Residue replacements in a minibinder against a CENP-V/GFA domain-containing protein

The target is a CENP-V/GFA domain-containing protein from Agaricaceae: MSSDVRAQTEAHQESSVIHASCYCGAASYKVEGKPYFSLYCHCTQCQRIHGSPFVLVLHYPSKAVAWTHTDPDAVFTKSKAEDEWKEWRCKSCLGILGSENSSRQRWSLKGALFCRNTQGLIENWHLVKPTGHMFYDTRMLDVNDGLPKWESYAGASRRIDSDVRS

The starting design is a 78-residue minibinder: GPKLSKKDRKRVLEHINSVIKNMEFASDEAQFQRALWAFESDPKFNIPISEARFRILWLKVKAKLAAGEDGAKDDGED

A model of the two together, with the target as the first chain:
């Protein structure tokens, strides 16, 4: 009985784990729990780096992120960028998995890489769904989802979505 | 981290106050980490600050707001 309860508890706890991978599947990781924040970013850098109108960006403490590989260096390559944020890519397909800041013990992850159910939807969406849009000044489209829109950094810039009038 | 000028300290307090007043967070730590990330990432500030020093200022803003005061008011204490 106690082992069955613990297994059910662990399975329920595992339902709060989100798996993610690059498109080719060779590089993967998992995260647990809620991020520090989850936001749609419309900045031109995100648009150009990802070839996308906007990107779902999530920040997590490093302790919440675990590689699913014994030797991550065999699977990932890291940018030689001189800033504190190092970009991790799949060695096979070159897809971006996220950026790590070791001094802050923080990850910036991309929500589009989260695993999908059979309907193509992200499981545990309630844990990771965005709370707003940042850098909305450079948006490629209006998004009428009722979430707050910020001209730059969320909470620290002007709101644009004055009752979703644009 | 480096000691902040009076002007830079005021800019940090104003930033933190804005983040706290304009967003909702799942926890105090999420609020802190979001405020820190936005500050250290935004080139308009260009002010190096340690996480420990930023947390001291963040706690001061929270205390002032809890007292019904202007969170960005600078008392000059660390």
């Amino acid at each position: 009985m106690s082992s069955d309860v613990r297994a059910q508890t662990e399975a329920h706890q595992e339902s709060s784990v989100i798996h993610a991978s690059c498109y080719c599947g060779a590089a993967s990781y998992k995260v647990e729990g809620k991020p520090y924040f989850s936001l749609y970013c419309h900045c031109t850098q995100c648009q150009r780096i990802h070839g996308s109108p906007f990107v779902l960006v999530l920040h997590y403490p490093s302790k919440a992120v675990a590689w699913t590989h014994t030797d991550p260096d065999a699977v990932f390559t890291k940018s030689k960028a001189e800033d504190e944020w190092k970009e991790w890519r799949c060695k096979s397909c070159l897809g971006i998995l996220g950026s790590e800041n070791s001094s802050r013990q923080r990850w910036s992850l991309k929500g589009a890489l989260f695993c999908r159910n059979t309907q193509g939807l992200i499981e545990n969406w309630h844990l990771v769904k965005p709370t707003g849009h940042m850098f909305y000044d450079t948006r490629m489209l209006d998004v009428n989802d009722g979430l707050p829109k910020w001209e730059s950094y969320a909470g620290a810039s002007r709101r644009i979505d004055s009752d979703v009038r644009s | 981290g480096p000691k902040l000028s009076k002007k830079d300290r005021k800019r940090v307090l104003e930033h933190i106050n804005s983040v706290i007043k304009n967003m909702e967070f799942a926890s105090d730590e999420a609020q802190f980490q979001r405020a820190l990330w936005a500050f250290e990432s935004d080139p308009k500030f260009n002010i190096p600050i340690s996480e420990a020093r930023f947390r001291i200022l963040w706690l001061k803003v929270k205390a002032k707001l809890a007292a019904g005061e202007d969170g960005a008011k600078d008392d000059g204490e660390d």

The site combines target strand residues Tyr36, Phe37, Leu39, His59 and Arg106 with loop residues that include Arg104, Met134, Trp150 and the stretch from Tyr153 to Ala156. The binder meets it with its first two helices and the loops that follow them. All structures and binding effects here are model predictions, and experiments might show otherwise. Each step makes its replacements in the current lead, the best binder so far, and is compared with it.

Step 1 changes asparagine 22 to aspartate, and the variant is predicted to bind worse. In the binder's first helix, Asn22 rests against target Trp150 and Gly155 and hydrogen-bonds to the Gly155 backbone. The variant cannot be placed reliably on the target. Aspartate is similar in shape, so the likely problem is the exchange of a neutral hydrogen-bond donor for a negative charge. The starting design is retained.

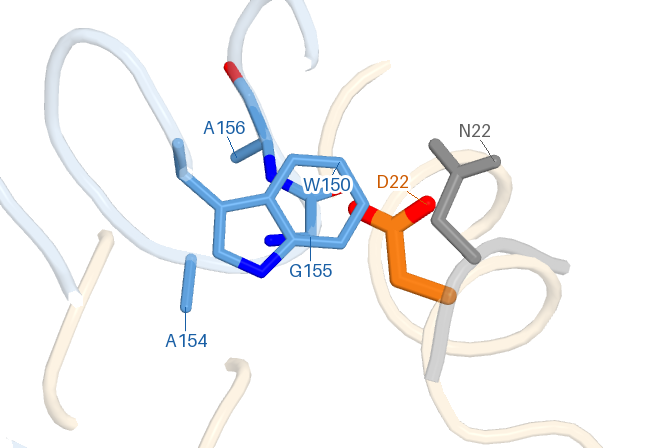
Asparagine 22 (gray) to aspartate (orange), overlaid on the earlier pose, with target Trp150 and Ala154 to Gly155 and Ala156 in blue. Throughout, dashed lines are the polar contacts of just the one model drawn; a bond that most other predictions lack is treated as absent in the text.

Step 2 changes phenylalanine 45 to tyrosine, and the modelled interface improves greatly. Neither side chain makes a lasting contact with the target from this loop position, so contacts do not explain the gain. The added hydroxyl may influence the binder's own conformation. The Tyr45 design becomes the current lead.

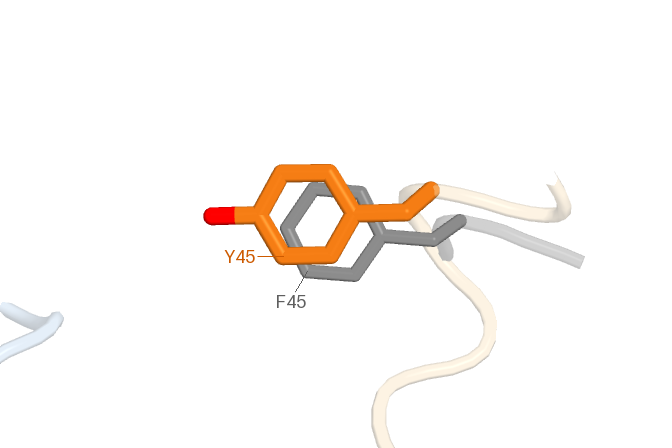
Phenylalanine 45 to tyrosine, with no target residue near enough to be shown.

Step 3 pairs phenylalanine 25 to methionine with aspartate 42 to glutamate, which is predicted to destabilize the complex strongly. Both are binder loop positions: Phe25 only grazes target Tyr36, while Asp42 lies against target Tyr153. The variant has no dependable binding pose. Either the lost ring or the longer acidic side chain could be responsible, and both replacements are dropped.

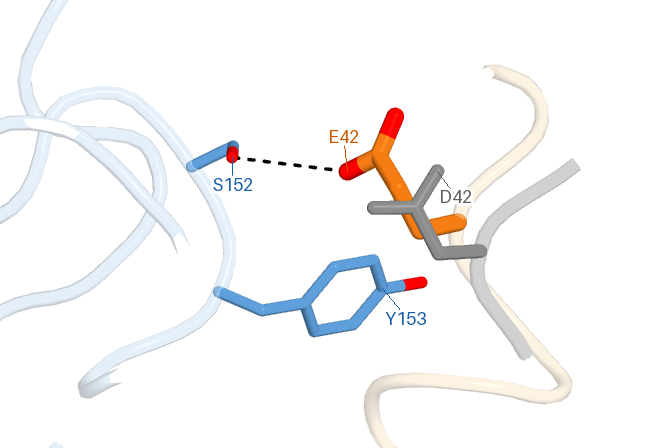
Aspartate 42 to glutamate, beside target Ser152 and Tyr153.

In step 4, glutamate 29 to isoleucine and tryptophan 37 to asparagine give a variant predicted to bind far worse. In the binder's second helix, Glu29 just brushes target Tyr36, whereas Trp37 fits against target Phe37, His59, Met134 and Tyr153. The variant's position is uncertain. A small amide could hardly fill the space of an indole ring among these largely aromatic neighbours, which makes Trp37 the likelier loss, although it is not tested alone.

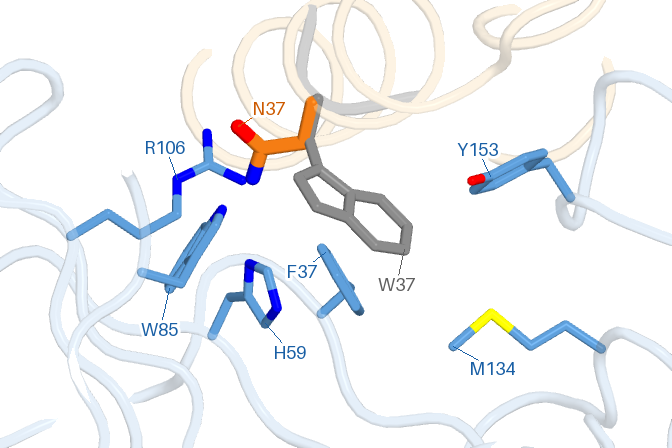
Tryptophan 37 to asparagine, overlaid on the earlier pose, among target Phe37, His59, Trp85, Arg106, Met134 and Tyr153.

With asparagine 22 to glutamate and methionine 23 to phenylalanine in step 5, the modelled interface deteriorates sharply. In the current lead, Asn22 bonds to the backbone of target Gly155, and Met23, in the adjoining binder loop, covers target Ala154 and Gly155. No reliable arrangement emerges for the variant. Glutamate lacks the amide donor, and a rigid ring may fit less readily than flexible methionine, but these effects cannot be separated.

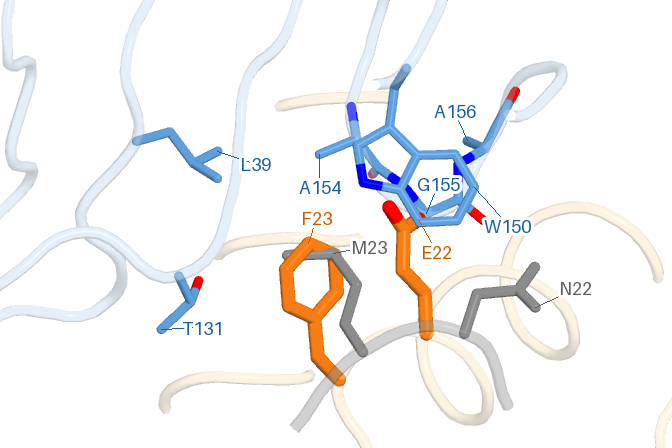
Asparagine 22 to glutamate and methionine 23 to phenylalanine, overlaid on the earlier pose, near target Leu39, Trp150, Ala154 and Gly155.

Step 6 combines glutamate 29 to valine with leucine 36 to methionine, and the design is predicted to bind much worse. Binder Glu29 has only marginal contact with target Tyr36, and binder Leu36 has no persistent partner in the current lead. These contacts do not account for the variant's poorly defined pose. Valine's low helix propensity might weaken the second helix.

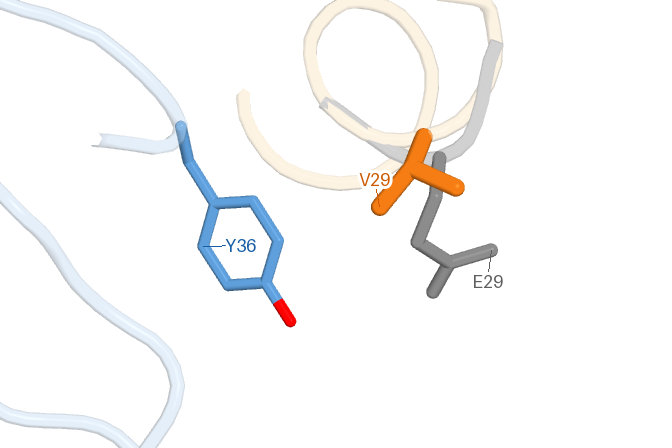
Glutamate 29 to valine, overlaid on the earlier pose, next to target Tyr36.

Glutamate 24 to lysine, in step 7, is predicted to destabilize the complex severely. Glu24 sits in the loop between the two binder helices without a regular target partner, yet the variant's placement becomes unreliable. The charge reversal may disturb the loop or the wider electrostatics, but no direct contact explains the result.

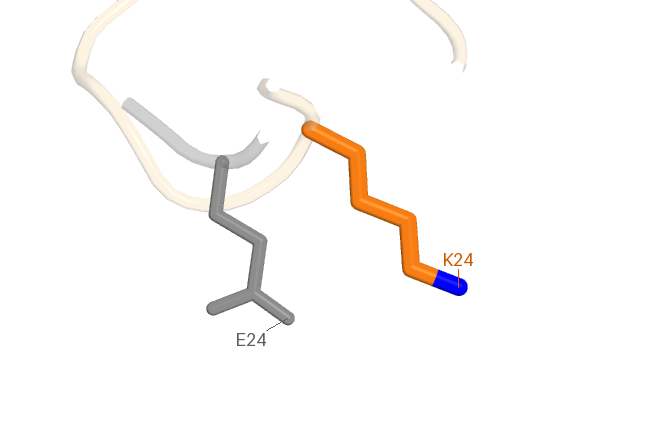
Glutamate 24 to lysine, overlaid on the earlier pose, with no target residue close enough to appear.

Step 8 changes aspartate 42 to isoleucine, and the modelled interface deteriorates greatly. Asp42 meets target Tyr153 just beyond the binder's second helix, while the variant has no trustworthy pose. This replacement stands alone, so it shows that the position is sensitive. Together with step 3, it suggests that this loop needs a short polar side chain.

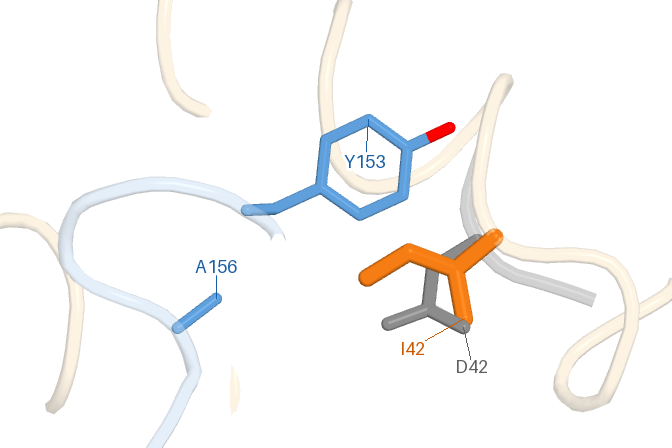
Aspartate 42 to isoleucine, near target Tyr153 and Ala156.

Step 9 introduces serine 18 to glutamate and glutamate 29 to arginine, a pair predicted to bind far worse. From the binder's first helix, Ser18 hydrogen-bonds to the backbone of target Gly155, while Glu29 skims target Tyr36. The variant's binding mode is unresolved. Losing the small hydroxyl is a plausible cause, although the charge reversal at position 29 may also contribute.

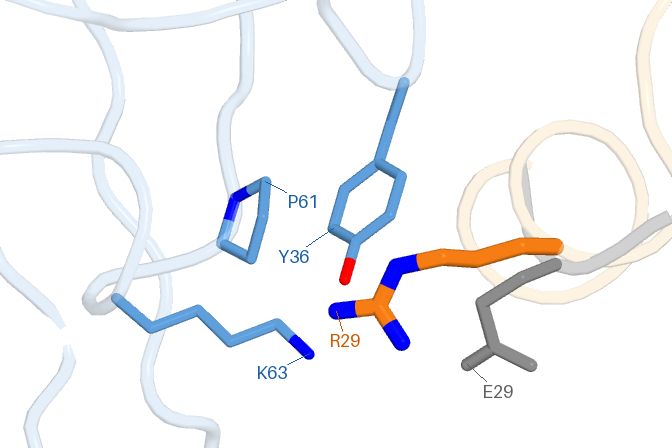
Glutamate 29 to arginine, overlaid on the earlier pose, near target Tyr36, Pro61 and Lys63.

Asparagine 22 to lysine, in step 10, is predicted to destabilize the complex greatly. The fit of Asn22 against target Trp150 and Gly155 gives way to an uncertain pose. Lysine can donate hydrogen bonds, but it is long and charged. Since aspartate also fares worse, the site appears to favor a compact neutral amide over either charge.

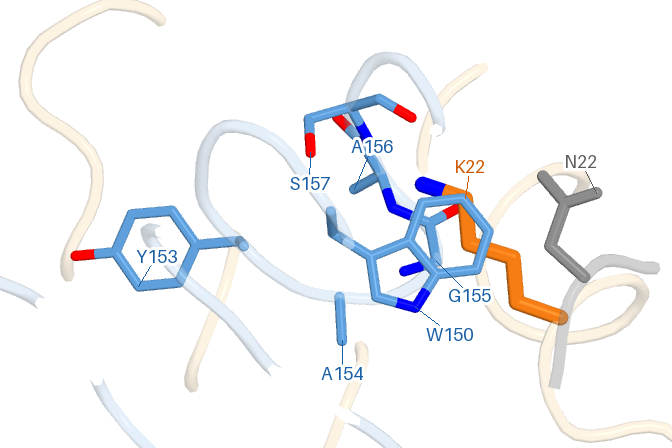
Asparagine 22 to lysine, overlaid on the earlier pose, beside target Trp150 and Tyr153 through Ser157.

In step 11, glutamate 29 to lysine accompanies alanine 30 to asparagine, and the modelled interface deteriorates strongly. Binder Ala30 sits against target Tyr36, which Glu29 scarcely reaches. The variant cannot be positioned with confidence. Asparagine may crowd the ring and suits a helix less than alanine does. Glu29 is again replaced alongside another residue, so its own role remains open.

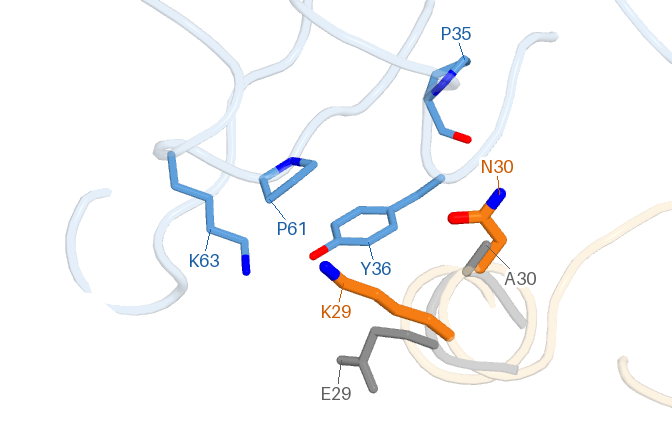
Alanine 30 to asparagine and glutamate 29 to lysine, overlaid on the earlier pose, near target Pro35, Tyr36, Pro61 and Lys63.

Step 12 changes serine 41 to isoleucine, which is predicted to bind much worse. At the end of the binder's second helix, Ser41 touches target Tyr153 and hydrogen-bonds to it through its own backbone. The variant yields no dependable pose. Isoleucine has the same backbone groups, so its branched bulk may be what prevents the close approach this bond needs.

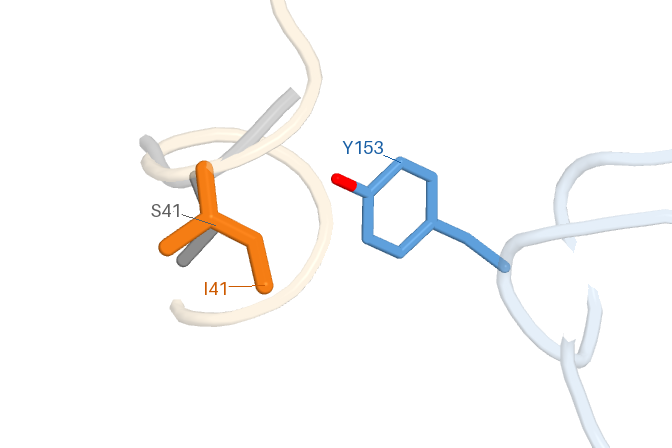
Serine 41 to isoleucine, beside target Tyr153.

With histidine 15 to phenylalanine in step 13, the modelled interface deteriorates markedly. His15, in the binder's first helix, makes only glancing contact with target Ala156, and the variant's placement is doubtful. So slight a contact does not explain so large a loss, though the ring's polarity may matter.

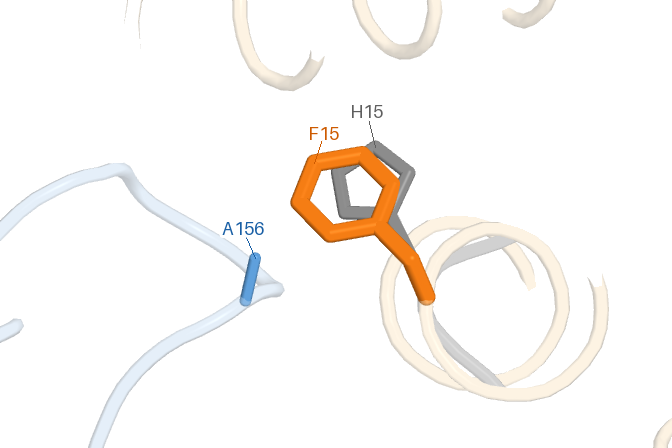
Histidine 15 to phenylalanine, near target Ala156.

Methionine 23 to proline, in step 14, is predicted to destabilize the complex severely. Met23 lies over target Ala154 and Gly155, whereas the variant has no well-defined pose. Proline lacks methionine's reach and constrains the backbone next to binder Asn22. With step 5, this is consistent with a need for an extended, flexible side chain here. The Tyr45 design remains the current lead.

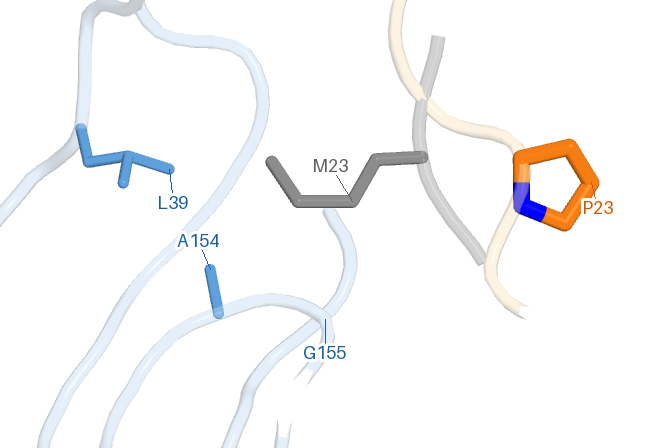
Methionine 23 to proline, near target Leu39, Ala154 and Gly155.

Step 15 joins serine 18 to arginine with asparagine 22 to leucine, and the variant is predicted to bind far worse. Both original binder residues hydrogen-bond to the backbone of target Gly155, and without them the pose is unreliable. Leucine approximates asparagine's size but has no polar group, and arginine is much longer than serine. Either could disrupt the pairing.

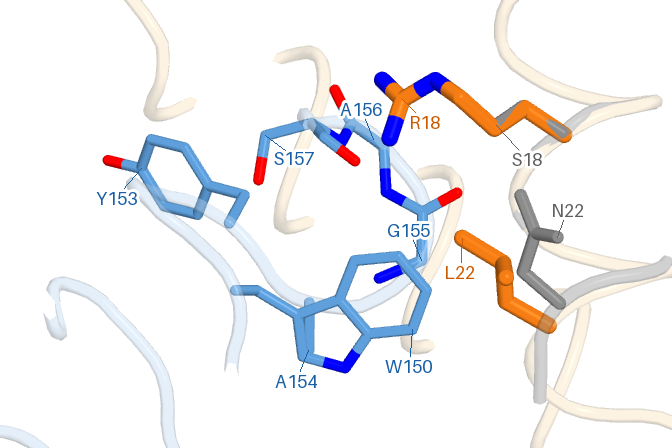
Asparagine 22 to leucine and serine 18 to arginine, overlaid on the earlier pose, beside target Trp150 and Tyr153 through Ser157.

Step 16 combines arginine 34 to tyrosine with glutamate 40 to aspartate, and the modelled interface improves greatly. In the binder's second helix, Arg34 contacts target Phe37 and Ala154 and hydrogen-bonds to the Ala154 backbone. Tyr34 preserves these interactions and also reaches target Leu39. Asp40 keeps the salt bridge to target Arg104 but loses the packing that Glu40 had there, and binder Gln33 no longer packs against target Arg106. An aromatic ring plausibly suits the hydrophobic patch better than arginine, although neither replacement is isolated. Both enter the current lead.

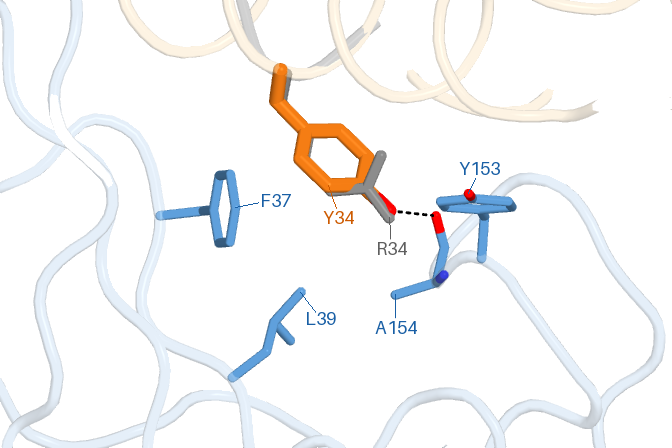
Arginine 34 to tyrosine, among target Phe37, Leu39, Tyr153 and Ala154.

After leucine 36 to serine in step 17, the design is predicted to bind about as well as before. In the current lead, binder Leu36 leans on target Arg104, which serine hardly reaches. That packing appears dispensable, perhaps because binder Asp40 also engages Arg104. Leucine is retained.

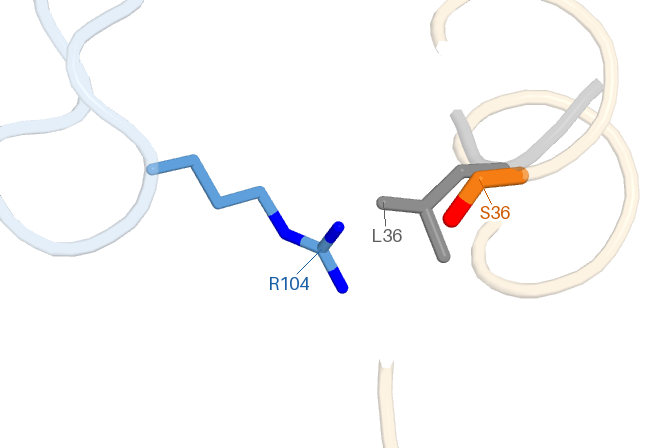
Leucine 36 to serine, next to target Arg104.

The best design overall comes from step 16 and carries Tyr34, Asp40 and Tyr45. It is predicted to bind far better than the starting design, and its interface is modelled with confidence: GPKLSKKDRKRVLEHINSVIKNMEFASDEAQFQYALWAFDSDPKYNIPISEARFRILWLKVKAKLAAGEDGAKDDGED

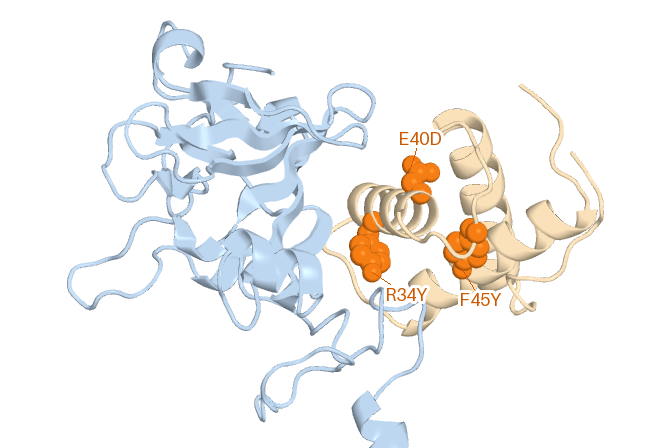
The whole final complex, with the target in pale blue, the binder in pale orange and the side chains that differ from the start as orange spheres.

The predictions favor a binder that engages both the target's exposed loop backbone and the neighbouring aromatic surface. At target Gly155, they favor small neutral hydrogen-bonding side chains, binder Ser18 and Asn22, with flexible Met23 alongside. On the second helix, binder Trp37 supplies a large ring against target Phe37, His59, Met134 and Tyr153, while binder Tyr34 spans target Phe37, Leu39 and Ala154. Small residues suit the close approaches: binder Ala30 at target Tyr36, and binder Ala38, Ser41 and Asp42 at target Tyr153. Binder Gln33 hydrogen-bonds to target Arg106, and an acidic residue at position 40 pairs with target Arg104. Support for positions 18, 30, 34, 37 and 40 comes from contacts and paired replacements, and for 33 and 38 from contacts alone.

Within the binder, the predictions disfavor a charge at position 22, proline at 23, and branched hydrophobic bulk at 41 or 42, while position 36 tolerates serine. They also favor Tyr45 and the retention of His15 and Glu24, so residues with little or no target contact cannot be assumed free to change.